Changing an antibody against acyl carrier protein, variant by variant

The starting design is an antibody Fv that sits on a largely helical face of an acyl carrier protein from Pseudomonadota. All structures and binding effects here are computed, not measured.

Target: MNARDPVELARAALLGVAPDLAGERIEPDTPFRDQFDFDSMDFMHFVAGLAKTTGLDIPERDYPRLQSLRDCARYLEEHGWRAA

Starting design: VH: EVHLLESGGNLVQPGGSLRLSCAASGFTIDDSYMSWVRQAPGKGLEWVSGVLVAIGMKDYADAVKGRFTITRDNSKNTLYLQMNSLRAEDTAIYYCAKGGGFTSPNNDYSWGQGTLVTVSS VL: DIQMTQSPSSLSASVGDRVTITCQASQDIGFILAWYQQKPGKAPELRIYDASKLHTGVPSRFSGSGSGTDFTFTISSLQPEDIATYYCQQSKGVPLTFGPGTKVDIK

A model of the two together, with the target as the first chain:
Amino acid sequence: MNARDPVELARAALLGVAPDLAGERIEPDTPFRDQFDFDSMDFMHFVAGLAKTTGLDIPERDYPRLQSLRDCARYLEEHGWRAA
Amino acid sequence: EVHLLESGGNLVQPGGSLRLSCAASGFTIDDSYMSWVRQAPGKGLEWVSGVLVAIGMKDYADAVKGRFTITRDNSKNTLYLQMNSLRAEDTAIYYCAKGGGFTSPNNDYSWGQGTLVTVSS
Amino acid sequence: DIQMTQSPSSLSASVGDRVTITCQASQDIGFILAWYQQKPGKAPELRIYDASKLHTGVPSRFSGSGSGTDFTFTISSLQPEDIATYYCQQSKGVPLTFGPGTKVDIK
């Protein structure tokens, strides 16, 4: 069963890296590092998980566009992600 | 071909400052995680600092936090390490390295030859 | 912080011997472990990444295995040019940490 909402897809990938955020409110428009502890390794593993789930190739030059849940959702939509 | 060239290592007194440089060629540092790793004489490897250059996300080992600052100049494709309040235990060869040893392309591991920092009175 | 340990601290073996080095992480790091070779007076060189993947150009006598907290690095047939110190490194989390190293010598 595929996620219908790109924001929720990004949230799932985030929880794969930081499961302690389960049940927490995550502000969609706020950068990850501005609302919780999220080091560069966390971010790189988050993007790897997102790429694996979506099948997208996400080059490092695109990482500035992936700093919040909303940014990630927009990126996914721009690169052809759609709810099944 | 990926190359990293460190410079700026020197003899300094405790409490002094140095700036190390790492000139990169064969790739753009904008697309990399870059790090500094040091090795005290006769000792093992110790990670010091890193930056995910594309987003400017900087990390530091506790031993250097507040004293060392990692920076870069993208126009020169160069990474820097500003070292302040130097201590005898900072004496080491400092290596510049591309990558962090995880699932990156094969060229993410590249290391320079190092530059020696000696902190002694 | 994730502490890394290695065993043994040093070893001597004959040319052609199988050499095994182990590395343990203080918490689960999945497969996010690298093995480096450092020859005397030289910078470290990557041999294995993601616990088991050979870096480009690395001879097939080198291998790695393991996941979670227990990892193994193996040289199937030790050669004279393999004299070095070997380090494991985790990059699951900051700070990145190395094992203390294993010095490998020829008898």

Numbering is sequential along each chain and follows no antibody scheme. Antibody residues are marked heavy or light, and unmarked residues are the target's.

Heavy L52 and heavy I55 cover a hydrophobic patch around F43 and Y63. Heavy Y33 lies over S40, M41 and M44, while light V94 and light L96 meet M41. Hydrogen bonds link heavy D59 to S40 and the light S91 backbone to H45.

1. We begin with heavy D31W+I55F+D59R. Heavy D31 grazes E60 and R61, heavy I55 covers F43, Y63, P64 and Q67, and heavy D59 bonds to S40. With these changes, we see looser predicted binding than at the start. The pose shifts: the tryptophan takes over Y63, P64 and Q67, and the phenylalanine moves toward R33 and S40. The arginine's salt bridge to D39 apparently cannot pay for the rearrangement.

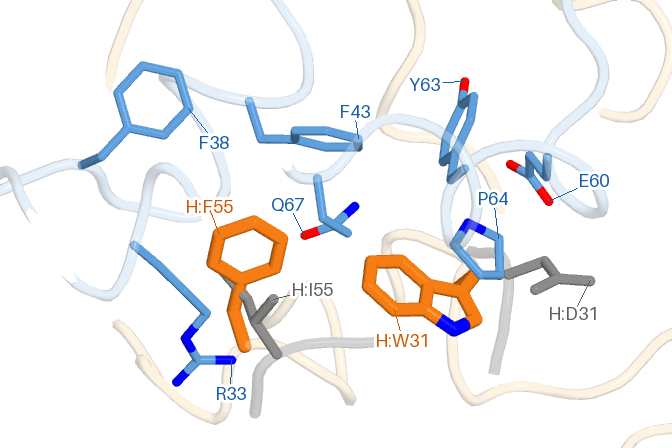
Heavy I55F and heavy D31W near F43 and Y63, with the old binder laid onto the new pose (old side chains gray, new orange, target blue). Here and below, any dashes link polar atoms that lie close in one sampled model; the text follows the consensus of the predictions, so the two can differ.

2. In heavy K58Y+D59Y+F102Y, the original lysine has no lasting contact, the aspartate bonds to S40, and the phenylalanine rests on M44 and H45. Predicted affinity sinks far below the starting design's. No reliable pose emerges to explain why, though replacing the S40 partner may contribute.

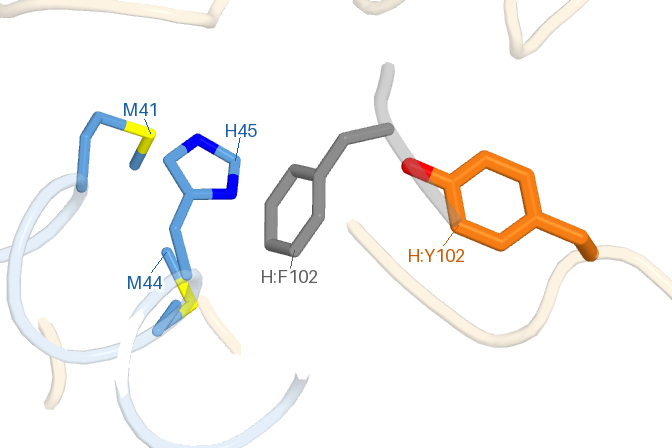
Heavy F102Y near M44 and H45, laid onto the earlier pose.

3. Next comes heavy A54Y+M57Q+K58S. The alanine skims E60 and P64, the methionine lies along R33, D39 and S40, and the lysine is unengaged. The computed outcome is a steep decline from the start. The pose is uncertain, so crowding by tyrosine and lost methionine packing are only guesses.

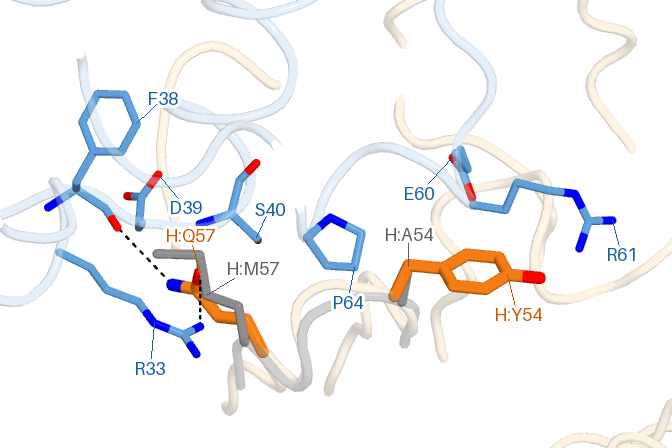
Heavy M57Q and heavy A54Y near R33, D39, E60 and P64.

4. Heavy S32A+F102G with light V94I replaces a serine whose backbone bonds to E60, the ring on M44 and H45, and a valine against D39 and M41. In predicted binding, this improves on the start. The isoleucine keeps the valine's packing without its backbone bond to D39, the alanine only brushes E60, and the glycine has no stable partner. These contacts do not explain the gain, though a less bulky heavy CDR3 may settle more easily. All three changes carry forward.

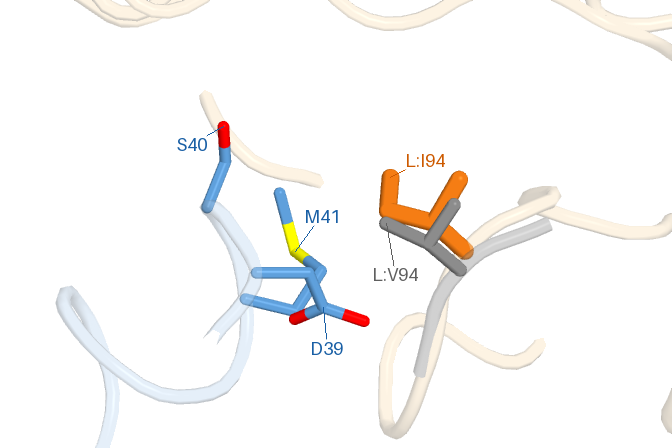
Light V94I beside D39, S40 and M41.

5. Take heavy N106G with light I32N, where the old asparagine has no regular contact and the isoleucine leans on H45. The predicted verdict is a gain over variant 4. The glycine grazes M41, the new asparagine grazes H45, and heavy I55 recovers a Q67 contact lost in variant 4. The benefit may lie in loop shape, and both changes carry forward. In this design, heavy P105 rests on M44, H45 and A48, and the backbones of heavy G101 and heavy G102 bond to E60.

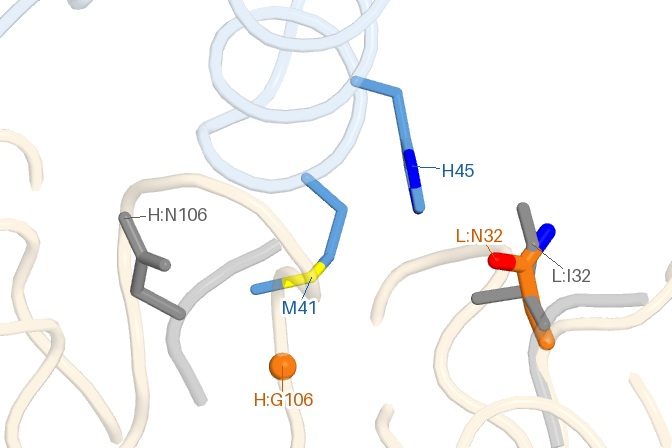
Light I32N and heavy N106G near M41 and H45.

6. Heavy A54F+G102I with light N32S alters an alanine against E60, a glycine bonded to E60, and an asparagine near H45. If we introduce them, we see much looser predicted binding than for variant 5. The phenylalanine extends to R61 and P64, and the isoleucine reaches V47, A48 and Y63. However, heavy G101 loses E60 and heavy P105 loses A48, suggesting that the added bulk displaces the loop.

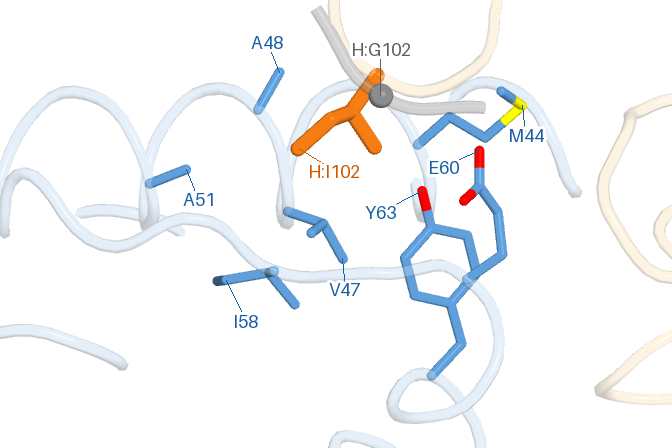
Heavy G102I near V47, A48, E60 and Y63.

7. Heavy I55V+G101L shortens the isoleucine on the F43 patch and replaces a glycine bonded to E60. Affinity is predicted to fall below the best design so far. The valine keeps Y63 and P64 and gains a backbone bond to R33, while the leucine finds no partner. Losing the glycine's bond is a plausible cause.

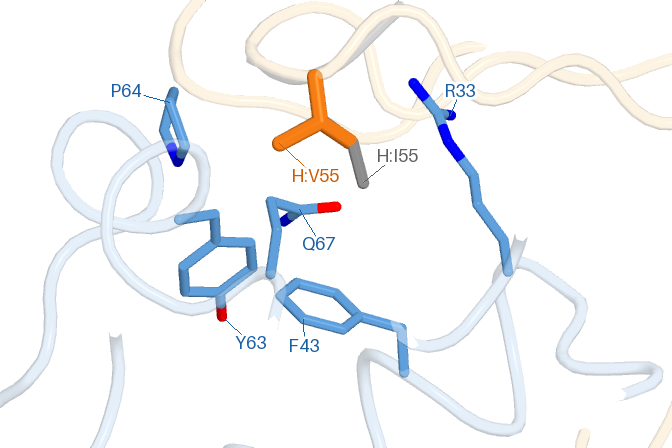
Heavy I55V near R33, F43, Y63 and P64.

8. Now we make heavy Y33F+G100L with light G93S. The tyrosine covers M41 and M44, and the glycines skim M44 and M41 respectively. The modelled outcome is a decline from variant 5. Phenylalanine preserves the ring's contacts and serine stays near M41, but leucine engages nothing. Heavy G101 loses E60 and heavy P105 loses M44, so the leucine may distort heavy CDR3.

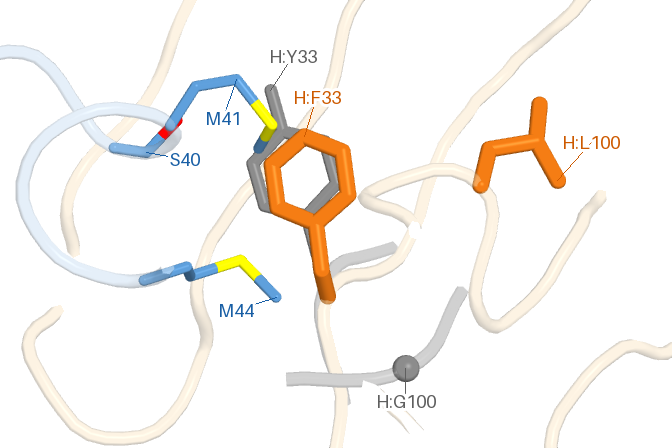
Heavy Y33F and heavy G100L near S40, M41 and M44.

9. Heavy D30E+Y33Q+D59K changes an aspartate at the fringe of E60, the ring on M41 and M44, and the S40 partner. In predicted binding, this is a large step back from the best design so far. The pose is unresolved, but removing ring packing and a hydrogen-bonding group together is probably costly.

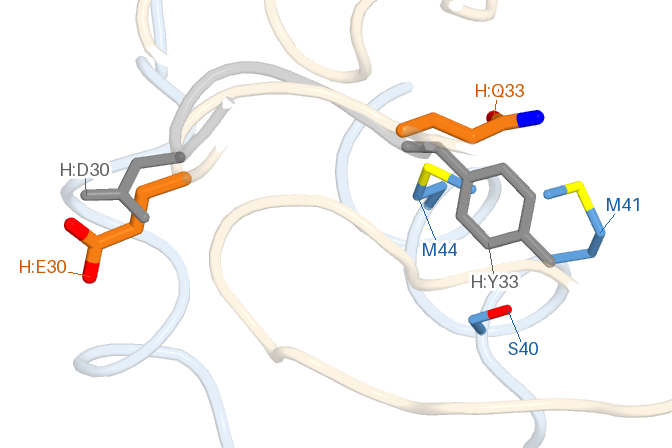
Heavy Y33Q and heavy D30E, laid onto the earlier pose, with S40, M41 and M44.

10. Consider heavy Y33L+L52M+P105H. The original residues all touch M44, with the leucine also on F43 and Y63 and the proline on H45 and A48. The computed verdict is a large loss against variant 5. Methionine keeps the old leucine's contacts, but heavy L33 gives up M41 and histidine merely brushes M44. Poorer cover of this helix is the likely reason.

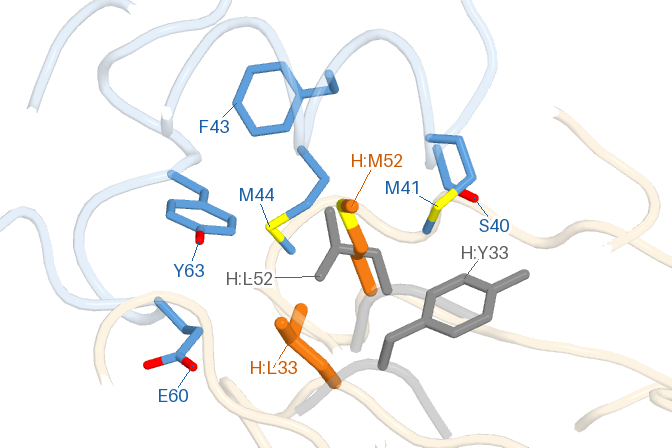
Heavy L52M and heavy Y33L near M41, F43, M44 and Y63.

11. In heavy D30N+G102R with light S91I, the aspartate skims E60, and the glycine and serine backbones bond to E60 and H45 respectively. If we introduce these changes, predicted binding holds about steady, and variant 5 stays. Both backbone bonds survive, and the arginine forms salt bridges with D57 and E60. Heavy G101 loses its bond, which may cancel the benefit.

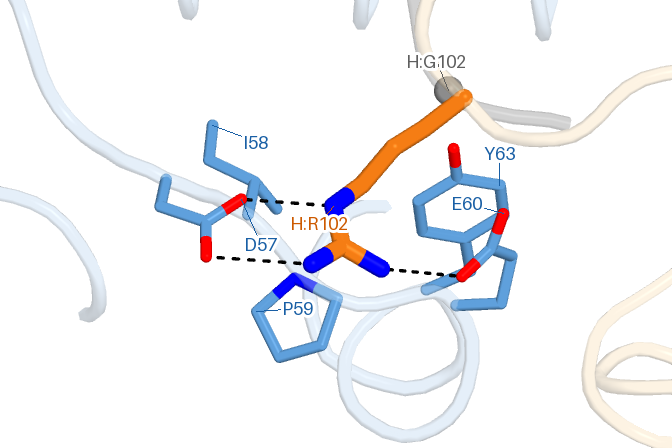
Heavy G102R near D57, P59 and E60.

12. Heavy L52I+I55L+G102D swaps the aliphatic residues over F43 and Y63 and replaces a glycine bonded to E60. Predicted affinity stays about level with the best design so far, which we keep. Both isomers still cover the patch, while the aspartate makes no lasting contact. The patch seems to tolerate similar hydrophobic shapes.

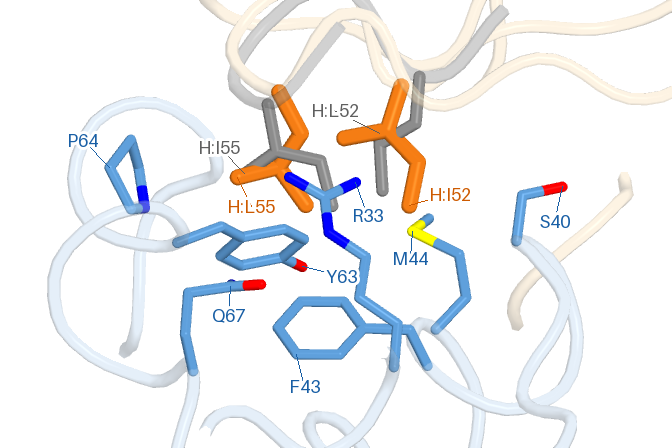
Heavy I55L and heavy L52I near F43, M44, Y63 and P64.

13. With heavy Y33W+L52Y+I55S, we change the ring on M41 and M44 and that same aliphatic pair. The predicted outcome is a sharp decline from variant 5. Tryptophan retains the methionines, but the new tyrosine leaves F43 and M44 to bond with the E60 backbone, and serine hardly reaches P64 and Q67. A polar bond appears a poor substitute for the lost packing.

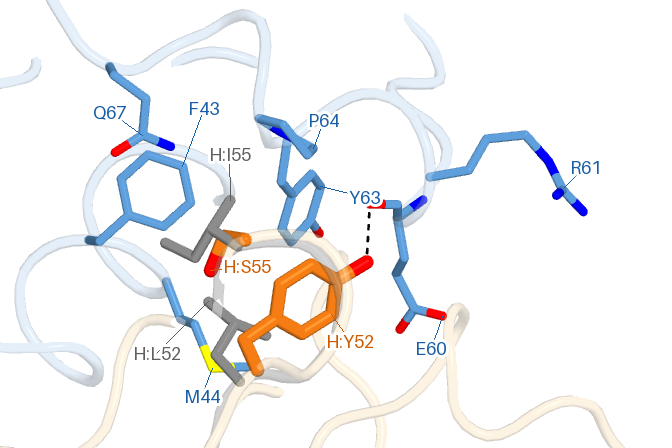
Heavy L52Y and heavy I55S near F43, E60, Y63 and P64.

14. Heavy L52N+I55T+G101S again changes the pair over F43 and Y63, along with a glycine bonded to E60. Predicted binding is far behind the best design so far. There is no dependable pose to inspect, but polar groups are generally costly to bury against a hydrophobic surface.

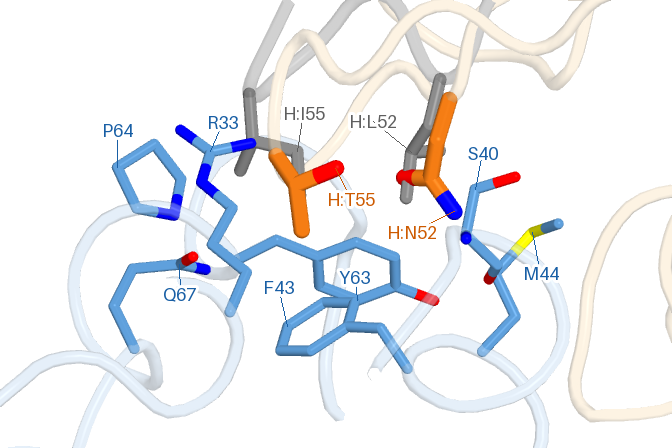
Heavy I55T and heavy L52N near F43 and Y63, laid onto the earlier pose.

15. Take heavy A54L+P105I with light N32S. The alanine meets E60, the proline covers M44, H45 and A48, and the asparagine skims H45. The predicted verdict is a loss against variant 5. Leucine reaches R61 and P64, isoleucine moves to E60, and heavy G101 loses its bond. Proline's rigid ring may be what holds the loop on the helix.

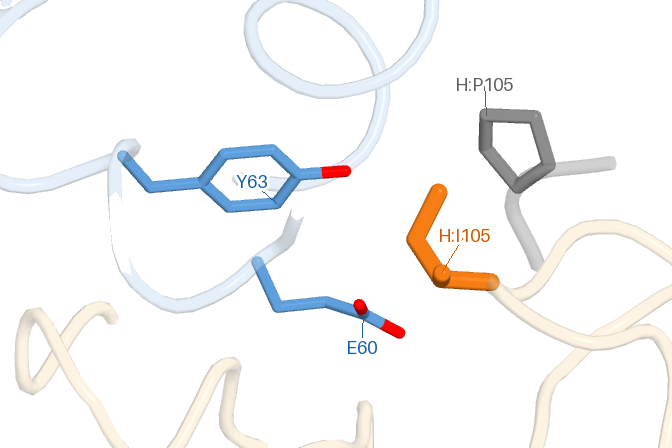
Heavy P105I near E60 and Y63, with the old binder laid onto the new pose.

16. Heavy I55P+G100L with light I94Y replaces the isoleucine on the F43 patch, a glycine near M44, and the isoleucine on D39 and M41. On introducing them, we see far looser predicted binding than for variant 5. Tyrosine adds a bond to S40 and leucine meets M41, but proline keeps only F43, and heavy G101 loses E60. Those losses probably outweigh the additions.

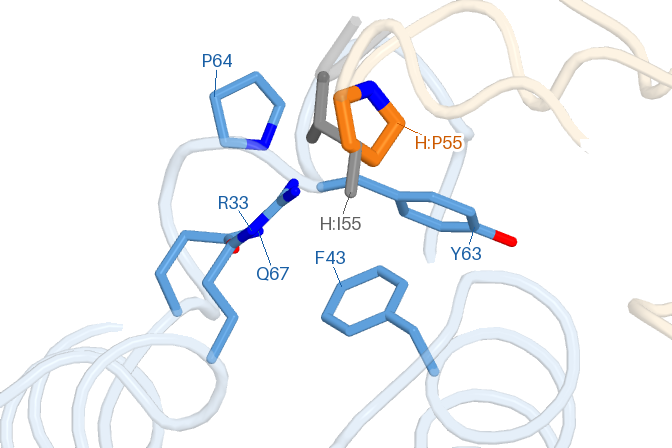
Heavy I55P near F43, Y63, P64 and Q67.

17. In heavy Y33F+I55V+D108F, the tyrosine covers M41 and M44, the isoleucine covers the F43 patch, and the aspartate has no stable contact. Predicted affinity rises above the best design so far, and the changes are kept. Heavy F33 holds M44, heavy V55 holds Y63 and P64 with a backbone bond to R33, and heavy M57 picks up F43. Heavy D31 also no longer sits close to the like charge of E60. The first two changes appear separately in losing variants 8 and 7, which suggests that the glycine replacements hurt there. Heavy F108 has no lasting contact, so any contribution from it is probably indirect.

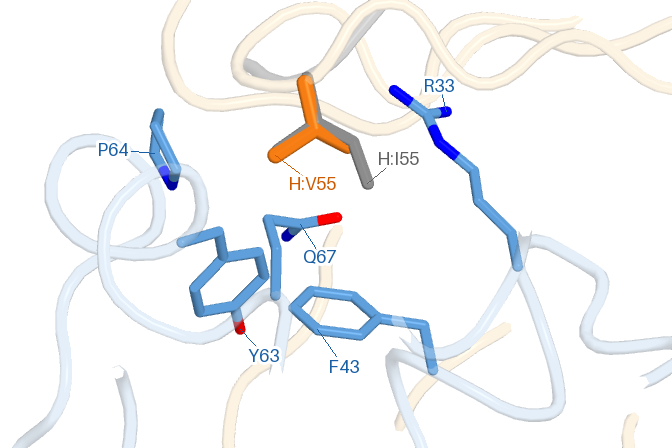
Heavy I55V with R33, F43, Y63 and P64.

Variant 17 is the best design overall, with predicted binding far better than the start. It carries heavy S32A+Y33F+I55V+F102G+N106G+D108F and light I32N+V94I.

Final design: VH: EVHLLESGGNLVQPGGSLRLSCAASGFTIDDAFMSWVRQAPGKGLEWVSGVLVAVGMKDYADAVKGRFTITRDNSKNTLYLQMNSLRAEDTAIYYCAKGGGGTSPGNFYSWGQGTLVTVSS VL: DIQMTQSPSSLSASVGDRVTITCQASQDIGFNLAWYQQKPGKAPELRIYDASKLHTGVPSRFSGSGSGTDFTFTISSLQPEDIATYYCQQSKGIPLTFGPGTKVDIK

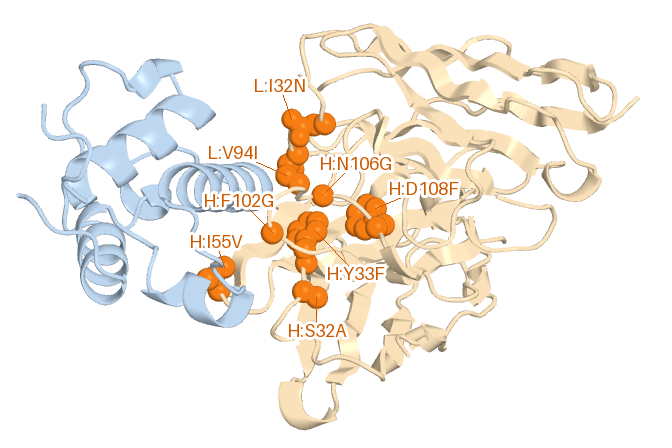
The final complex, target pale blue and binder pale orange, with side chains that differ from the start as orange spheres.

Because changes always come in groups, what this target wants at each position is an inference. The predictions favor aliphatic side chains over F43, Y63 and P64: leucine or isoleucine at heavy 52, and valine, isoleucine or leucine at heavy 55, with heavy M57 alongside. They favor phenylalanine or tyrosine at heavy 33 and proline at heavy 105 against M44, with light I94 and light L96 against M41. Polar anchoring comes from heavy D59 to S40 and from backbone bonds to R33, H45, E60 and Y63.

The predictions also favor a glycine-rich heavy CDR3, especially at heavy 100 and 101, while heavy 102 tolerates arginine or aspartate. They disfavor variants with polar or aromatic residues at heavy 52 or 55, proline at heavy 55, bulk at heavy 54, or replacements for heavy D59 or heavy P105. Extra salt bridges or packing bring no predicted gain here when they come with displacement of these central contacts.